Engineer: The flagellar protein FliT from Gammaproteobacteria has a single tryptophan, and it lies in the site our 67-residue minibinder covers.

The target sequence is MDNNELLKPLQEILERAEALLDLAEAQQWEELDAAASNYQQHVTFLNDDVYLKAIQDAALVDEAKALIAKIQVMNDDLNAHTTLQRDKIASELRQIVQSGKALNAYGQ

The starting binder is SSLSSSSLSSLLSDLAILQKFLEESHEKIIDYFDTAEDYLDDAKNGNFGGHGHAHARARRRRRRLRQ

The two are predicted to dock like this:
């Protein structure tokens, strides 16, 4: 198998990780949910050693590790952003509940 | 209140999506790449393919360090 072609699945995964981060930055959560499910399906080949053994046999271990490191930076950035947005929405919901409690206490 | 039922419903929907992603999708995605990194680390050191236990042990160590 051509060495450049062997790295293509990881290069495509990197592009998908970048697209997920773009969706999160644009706060397109429904689109993110669908794209995340698709992304998860496209990385399942990493769960067995067929692909990774081919990488090793082709002496592409360092190249694959570099691509995976870039992907994991994107995954970490995505996690940080989605965590922040989740906390913001949870805080907004708590403020709604607290405003309702404050109005009730004031009315008593 | 200045909030409508559709605004609250939108916040709850967004929260559910984000909670699902963080609790279910993100960790699974990370695990695939942690497993791949462990395999490639072992291959670089000459520890190939017949040792699924080594991969599982390395993955557990990496997850603890990430937490």

How do they meet?

Analyst: All the structures and binding outcomes here are computed predictions, not measurements. The binder's long first helix lies along the target's helices, with its Asp14, Ile17 and Leu18 against that tryptophan, Trp29. Further along, binder Phe33 sits in a largely hydrophobic patch that includes target Val43, Leu46, Ile68 and Ile71.

Engineer: What happens if we edit the binder with Q19K and Y39A?

Analyst: The pair is predicted to be harmless, without being helpful. Either side chain at binder position 19 only grazes target Arg86. Binder Tyr39 rests on target Asp49, Leu52 and Lys53, while alanine just brushes Leu52, so the ring appears dispensable. We keep the parent sequence, meaning the best design so far, unless a design beats it.

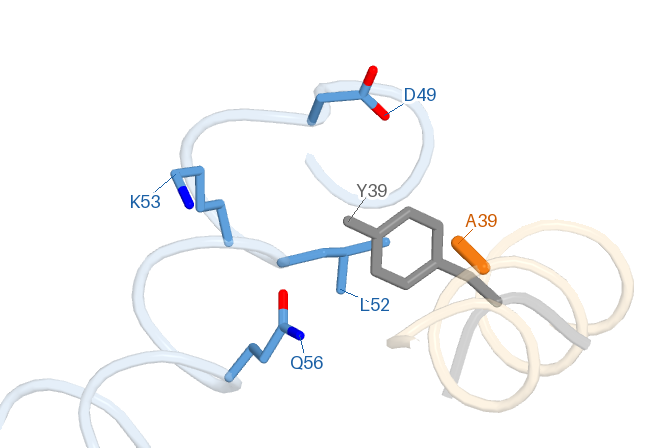
Y39A is shown with the old side chain gray, the new one orange, and target Asp49, Leu52, Lys53 and Gln56 blue. The close-ups each come from a single predicted structure, whose polar contacts are dashed; the text goes by what most predictions agree on, which may be fewer bonds.

Engineer: What about I29V?

Analyst: It scores far below the parent sequence. Binder Ile29 nestles against target Tyr39 and Gln40, and with valine the model cannot place the binder reliably. Valine is one carbon smaller, so reach may matter here.

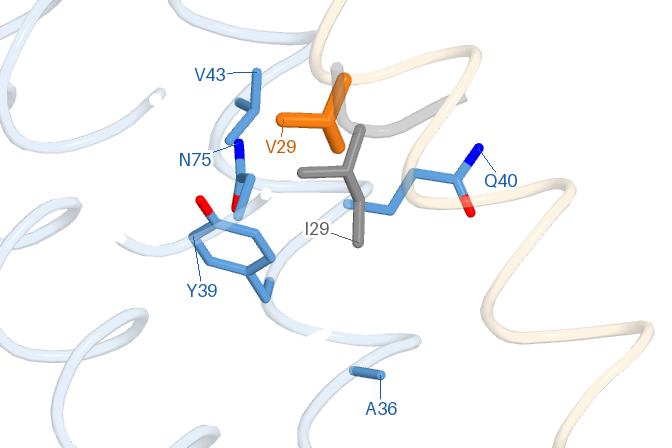
I29V is shown near target Tyr39, Gln40 and Val43.

Engineer: And H26T?

Analyst: That is predicted to impair binding. Binder His26 lies against target Asn75 and Asn79. Short, branched threonine may not span that gap, though there is no dependable pose to confirm it.

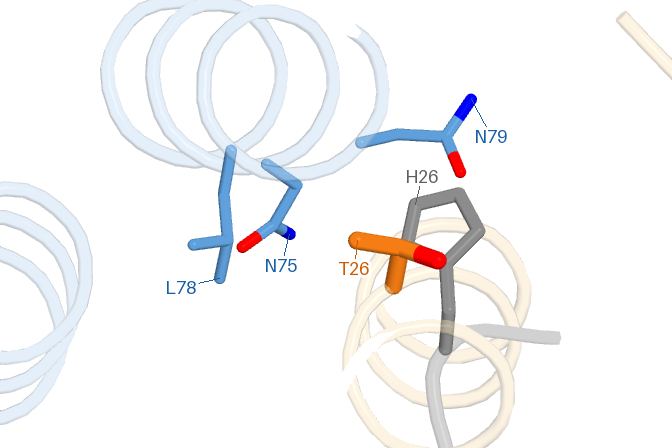
H26T is laid onto the parent pose beside target Asn75, Leu78 and Asn79.

Engineer: How do K20V and K28R fare?

Analyst: By the model, this design is far less likely to bind, and its placement is uncertain. Binder Lys20 forms a salt bridge with target Asp33, which valine cannot make, and binder Lys28 leans on target Gln40. Either edit could be responsible.

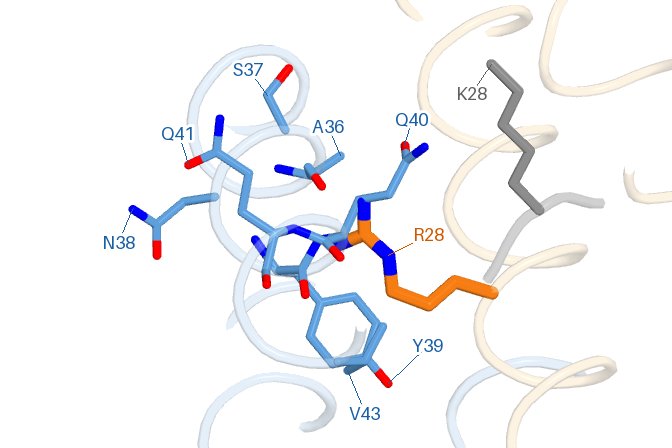
K28R is overlaid on the parent pose near target Ala36, Gln40 and Val43.

Engineer: Suppose K28R comes with D41H.

Analyst: That is far inferior by the score too, with no trustworthy pose. Replacing binder Asp41 removes the negative charge that pairs with target Lys65. Both designs with K28R also give up a salt bridge, so the arginine cannot be singled out.

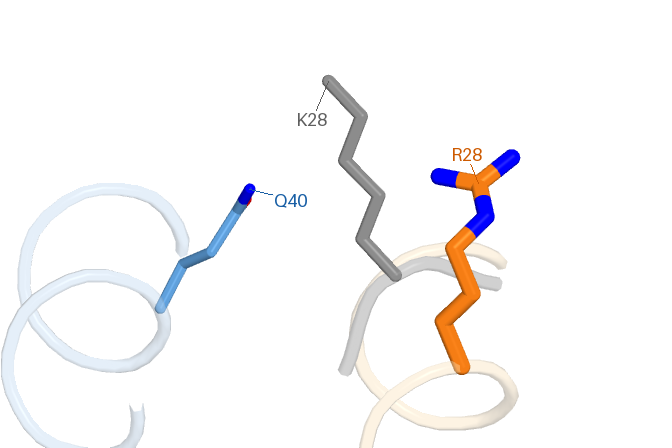
K28R is superimposed on the parent pose next to target Gln40.

Engineer: What do L8P and Y39R do?

Analyst: They are predicted to improve binding, and both enter the parent sequence. Binder Arg39 keeps tyrosine's contact with target Leu52, forms a salt bridge with Asp49 and hydrogen-bonds to the backbone of Asn47. A long, positive side chain plausibly suits that acidic spot. Binder Pro8 also settles onto target Ile96, which leucine only skims, so the credit may be shared.

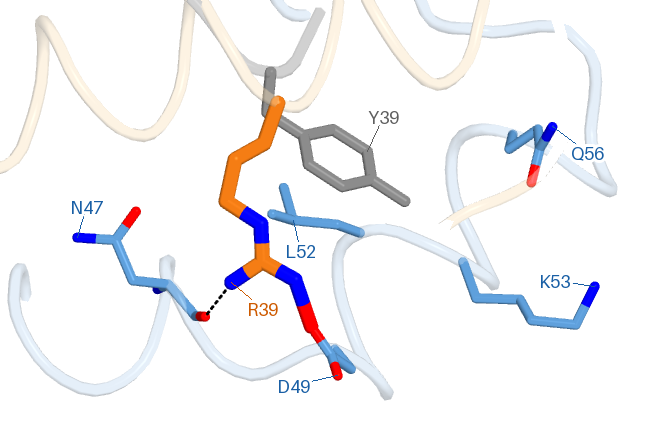
Y39R is shown with target Asn47, Asp49 and Leu52.

Engineer: How about T35E with A36H?

Analyst: The pair is predicted to be very harmful. Binder Thr35 touches target Asn47, and binder Ala36 has a backbone hydrogen bond with it. Two larger side chains might crowd this close approach, but the new contacts are too uncertain to read.

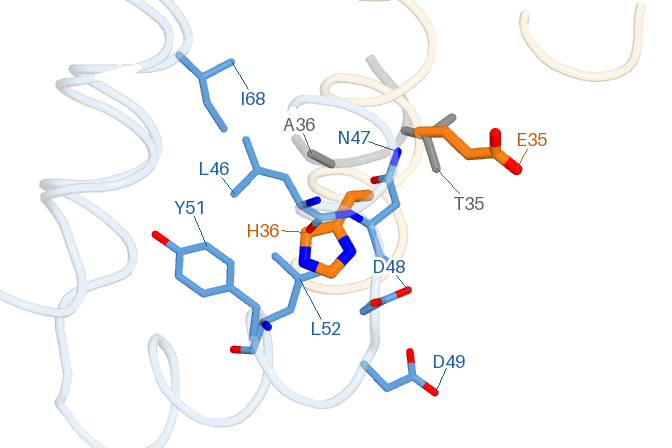
A36H and T35E are laid onto the parent pose near target Leu46, Asn47 and Asp49.

Engineer: And A36H with Y32Q?

Analyst: This scores below the parent sequence. Binder Gln32 keeps tyrosine's contacts with target Val43 and Asn47 and adds a hydrogen bond to Thr44. Binder His36 reaches target Leu46, Leu52 and Ile68, while binder Asp34 loses its hydrogen bond to target Gln72. The added contacts do not explain the drop, although burying polar histidine among hydrophobic residues may carry a cost.

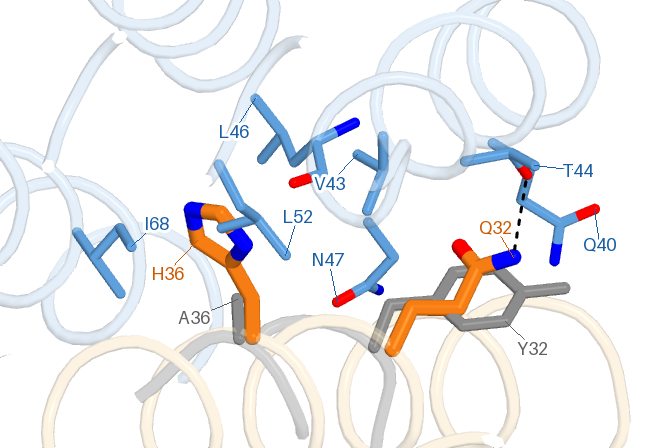
A36H and Y32Q appear with target Val43, Thr44, Leu46 and Asn47.

Engineer: What if A36H is paired with L22N?

Analyst: The design scores far below the parent sequence and has no reliable pose. Binder Leu22 lies against target Thr82 and Arg86, and polar asparagine may fill that space poorly. Its effect cannot be separated from the histidine's.

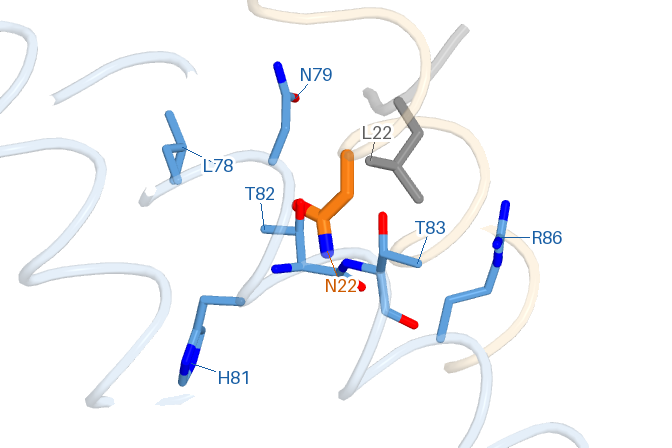
L22N is overlaid on the parent pose beside target Asn79, Thr82 and Arg86.

Engineer: What comes of S25D and H26M?

Analyst: They are predicted to be harmful, and the binder docks differently. Binder Ser25 scarcely meets target Ala36 and Gln40, whereas aspartate hydrogen-bonds to target Tyr39. Binder position 26 leaves target Asn79 for Val43, Ile68, Ile71 and Gln72. With the pose changed, neither edit can be judged alone.

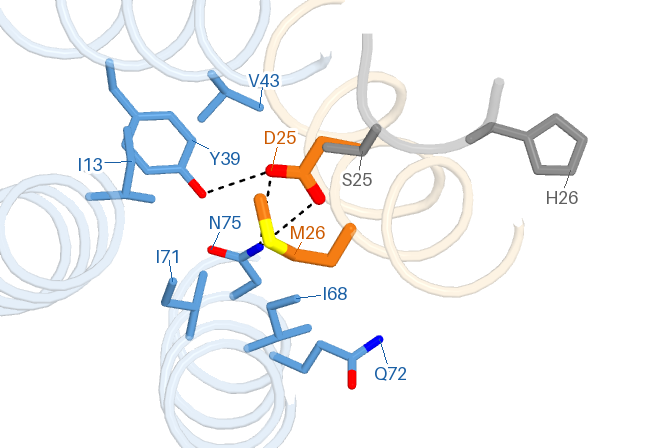
H26M and S25D are shown near target Tyr39, Val43 and Ile71, with the old binder laid onto the new pose.

Engineer: And L18V with D34T?

Analyst: That design is inferior by the score. Binder Leu18 fits among target Trp29, Thr82, Gln85 and Arg86, and valine no longer reaches Gln85. Binder Thr34 also lacks aspartate's hydrogen bond to target Gln72. Either loss could matter.

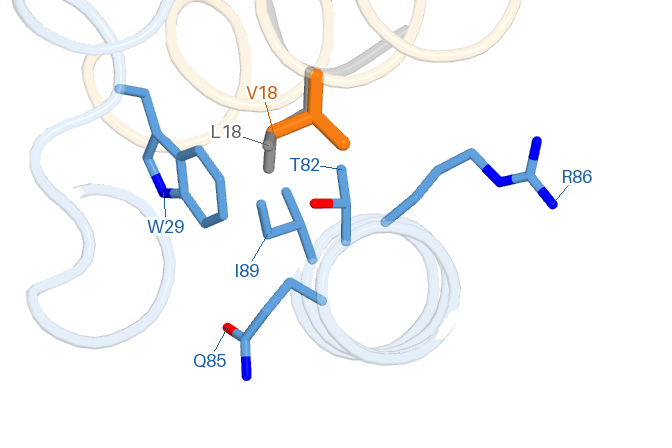
L18V is shown among target Trp29, Thr82, Gln85 and Arg86.

Engineer: What does L18W do by itself?

Analyst: It is predicted to impair binding severely, leaving no credible pose. The space that binder Leu18 fills beside target Trp29 is probably too tight for a bulky double ring.

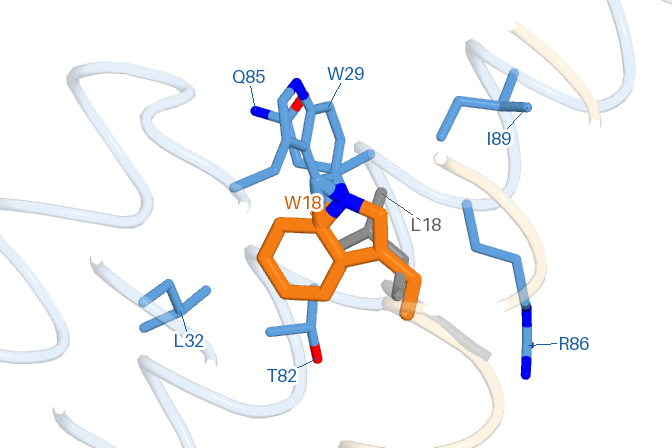
L18W appears with target Trp29, Leu32, Gln85 and Ile89.

Engineer: How does E37S fare?

Analyst: It is superior by the score and joins the parent sequence. Binder Glu37 rests on target Ile68, whereas serine hydrogen-bonds to target Lys65. A small polar group may suit this hydrophobic edge better than a charged one, though contacts also shift elsewhere along the helix.

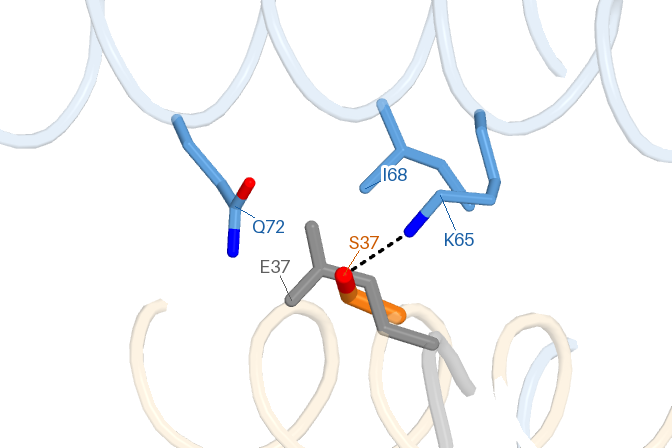
E37S is shown beside target Lys65, Ile68 and Gln72.

Engineer: What about L22A and A36L?

Analyst: By the model, they make binding less likely. Binder Leu36 extends alanine's contact with target Leu46 to Leu52 and Ile68. Binder Ala22, however, loses target Thr82 and hardly reaches Arg86. The lost packing may outweigh the gain, or extra bulk at position 36 may itself be unwelcome.

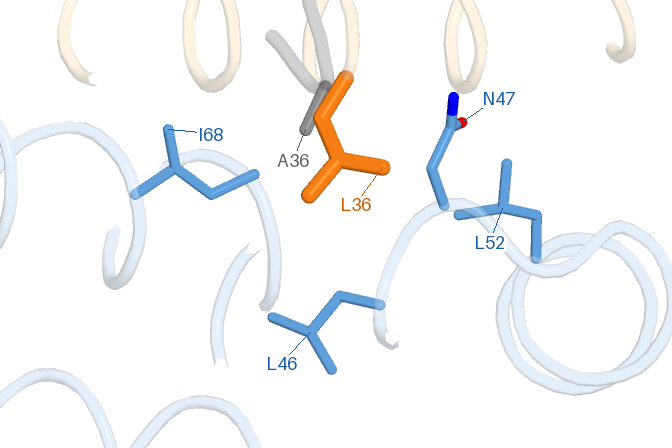
A36L is shown with target Leu46, Leu52 and Ile68.

Engineer: And Y32Q with F33I?

Analyst: The pair is predicted to be helpful, so both carry forward. Binder Gln32 stays on target Val43, as tyrosine does, and adds hydrogen bonds with Asn47. Binder Ile33 keeps target Val43 and Ile71 and picks up Gln72, but gives up phenylalanine's contacts with target Ile13, Tyr39, Leu46 and Ile68. A smaller hydrophobic side chain may let the helix settle for hydrogen bonding, though neither edit is isolated.

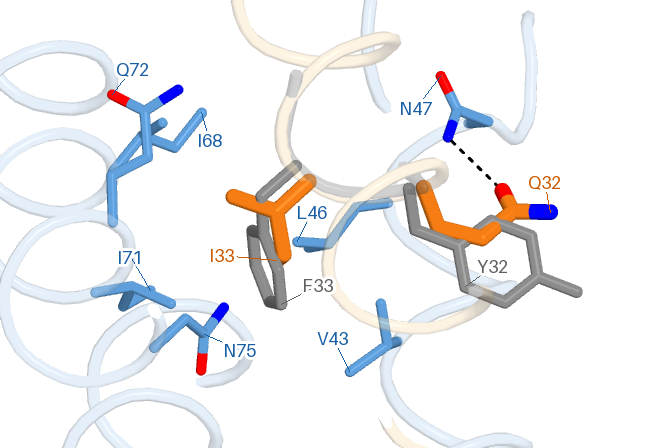
F33I and Y32Q appear with target Val43, Asn47, Ile71 and Gln72.

Engineer: What happens with L22I and D34I?

Analyst: The design scores below the parent sequence. Binder Ile22 touches target Thr82 and Arg86 just as leucine does, but binder Ile34 cannot replace aspartate's hydrogen bond to target Gln72. Binder Phe48 also comes away from target Leu52 and Lys53. The missing bond is a plausible cause, since the design with D34T loses it too.

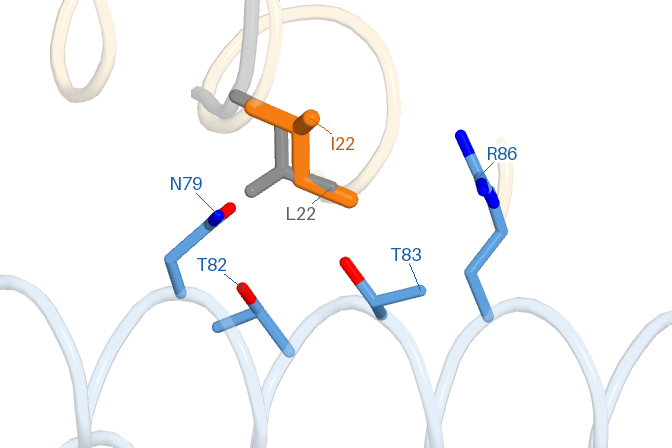
L22I is shown near target Thr82, Thr83 and Arg86.

Engineer: How about H26M with A43I?

Analyst: This scores above the parent sequence and replaces it. Binder Met26 lies along target Asn75, Leu78 and Asn79 like histidine, without its hydrogen bond. Binder Ile43 keeps alanine's contact with target Gln56, minus a backbone hydrogen bond. Elsewhere, binder Gln32 moves its side-chain bond from target Asn47 to Thr44, and binder Ser37 loses its bond to target Lys65. Better nonpolar packing is possible, but the contacts do not clearly explain the gain.

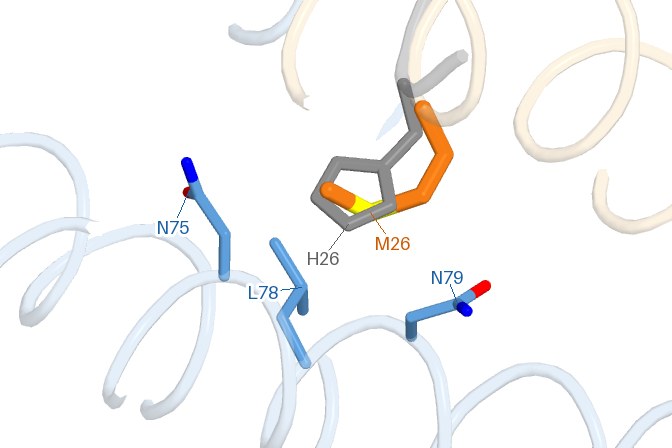
H26M is shown against target Asn75, Leu78 and Asn79.

Engineer: And I29M with D41T?

Analyst: They are predicted to be harmless, scoring about level, so the parent sequence stays. Binder Met29 keeps isoleucine's contact with target Tyr39 and trades Gln40 for Leu20, which fits the idea that reach matters there. Binder Thr41 offers target Lys65 a hydrogen bond in place of the salt bridge.

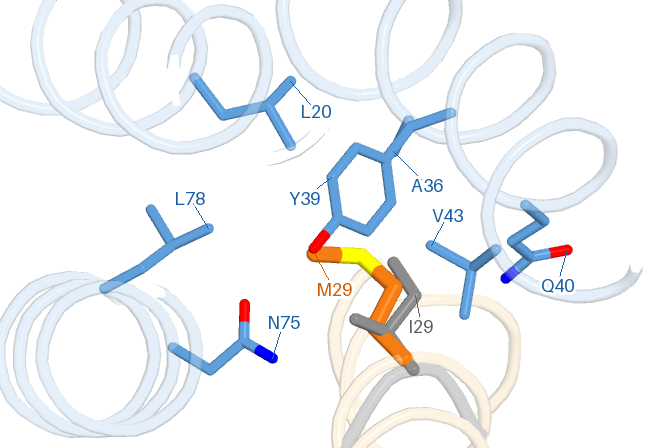
I29M appears with target Leu20, Tyr39 and Gln40.

Engineer: Which design comes out best?

Analyst: The one carrying L8P, H26M, Y32Q, F33I, E37S, Y39R and A43I. It scores far above the start, and its interface is predicted with confidence.

Its sequence is SSLSSSSPSSLLSDLAILQKFLEESMEKIIDQIDTASDRLDDIKNGNFGGHGHAHARARRRRRRLRQ

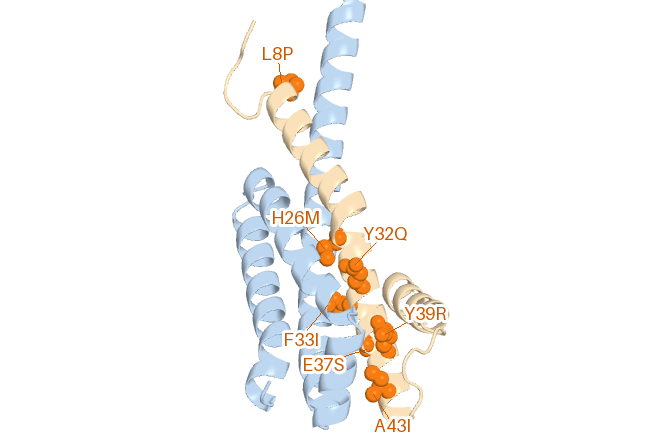
The final complex shows the target in pale blue and the binder in pale orange, with side chains that differ from the start as orange spheres.

Engineer: So what does this target want from a binder?

Analyst: The predictions favor a long helix with a stripe of well-fitted hydrophobic side chains. Binder Leu18 belongs beside target Trp29, binder Phe21 and Leu22 by target Thr82, and binder Ile33 and Leu40 by target Ile71 and Leu52 respectively. Binder positions 26 and 29 seem to need reach, with methionine serving at the first and isoleucine or methionine at the second.

Polar partners flank that stripe. Binder Lys20, Arg39, Asp41 and Lys44 pair with target Asp33, Asp49, Lys65 and Asp62 respectively, while binder Gln32 and Asp34 hydrogen-bond to target Thr44 and Gln72. Serine is preferred to glutamate at binder position 37.

On the binder, the predictions argue most directly against tryptophan at 18, valine at 29 and threonine at 26. From paired edits only, they also discourage bulk at 36, arginine at 28, and replacing Leu22 or Asp34.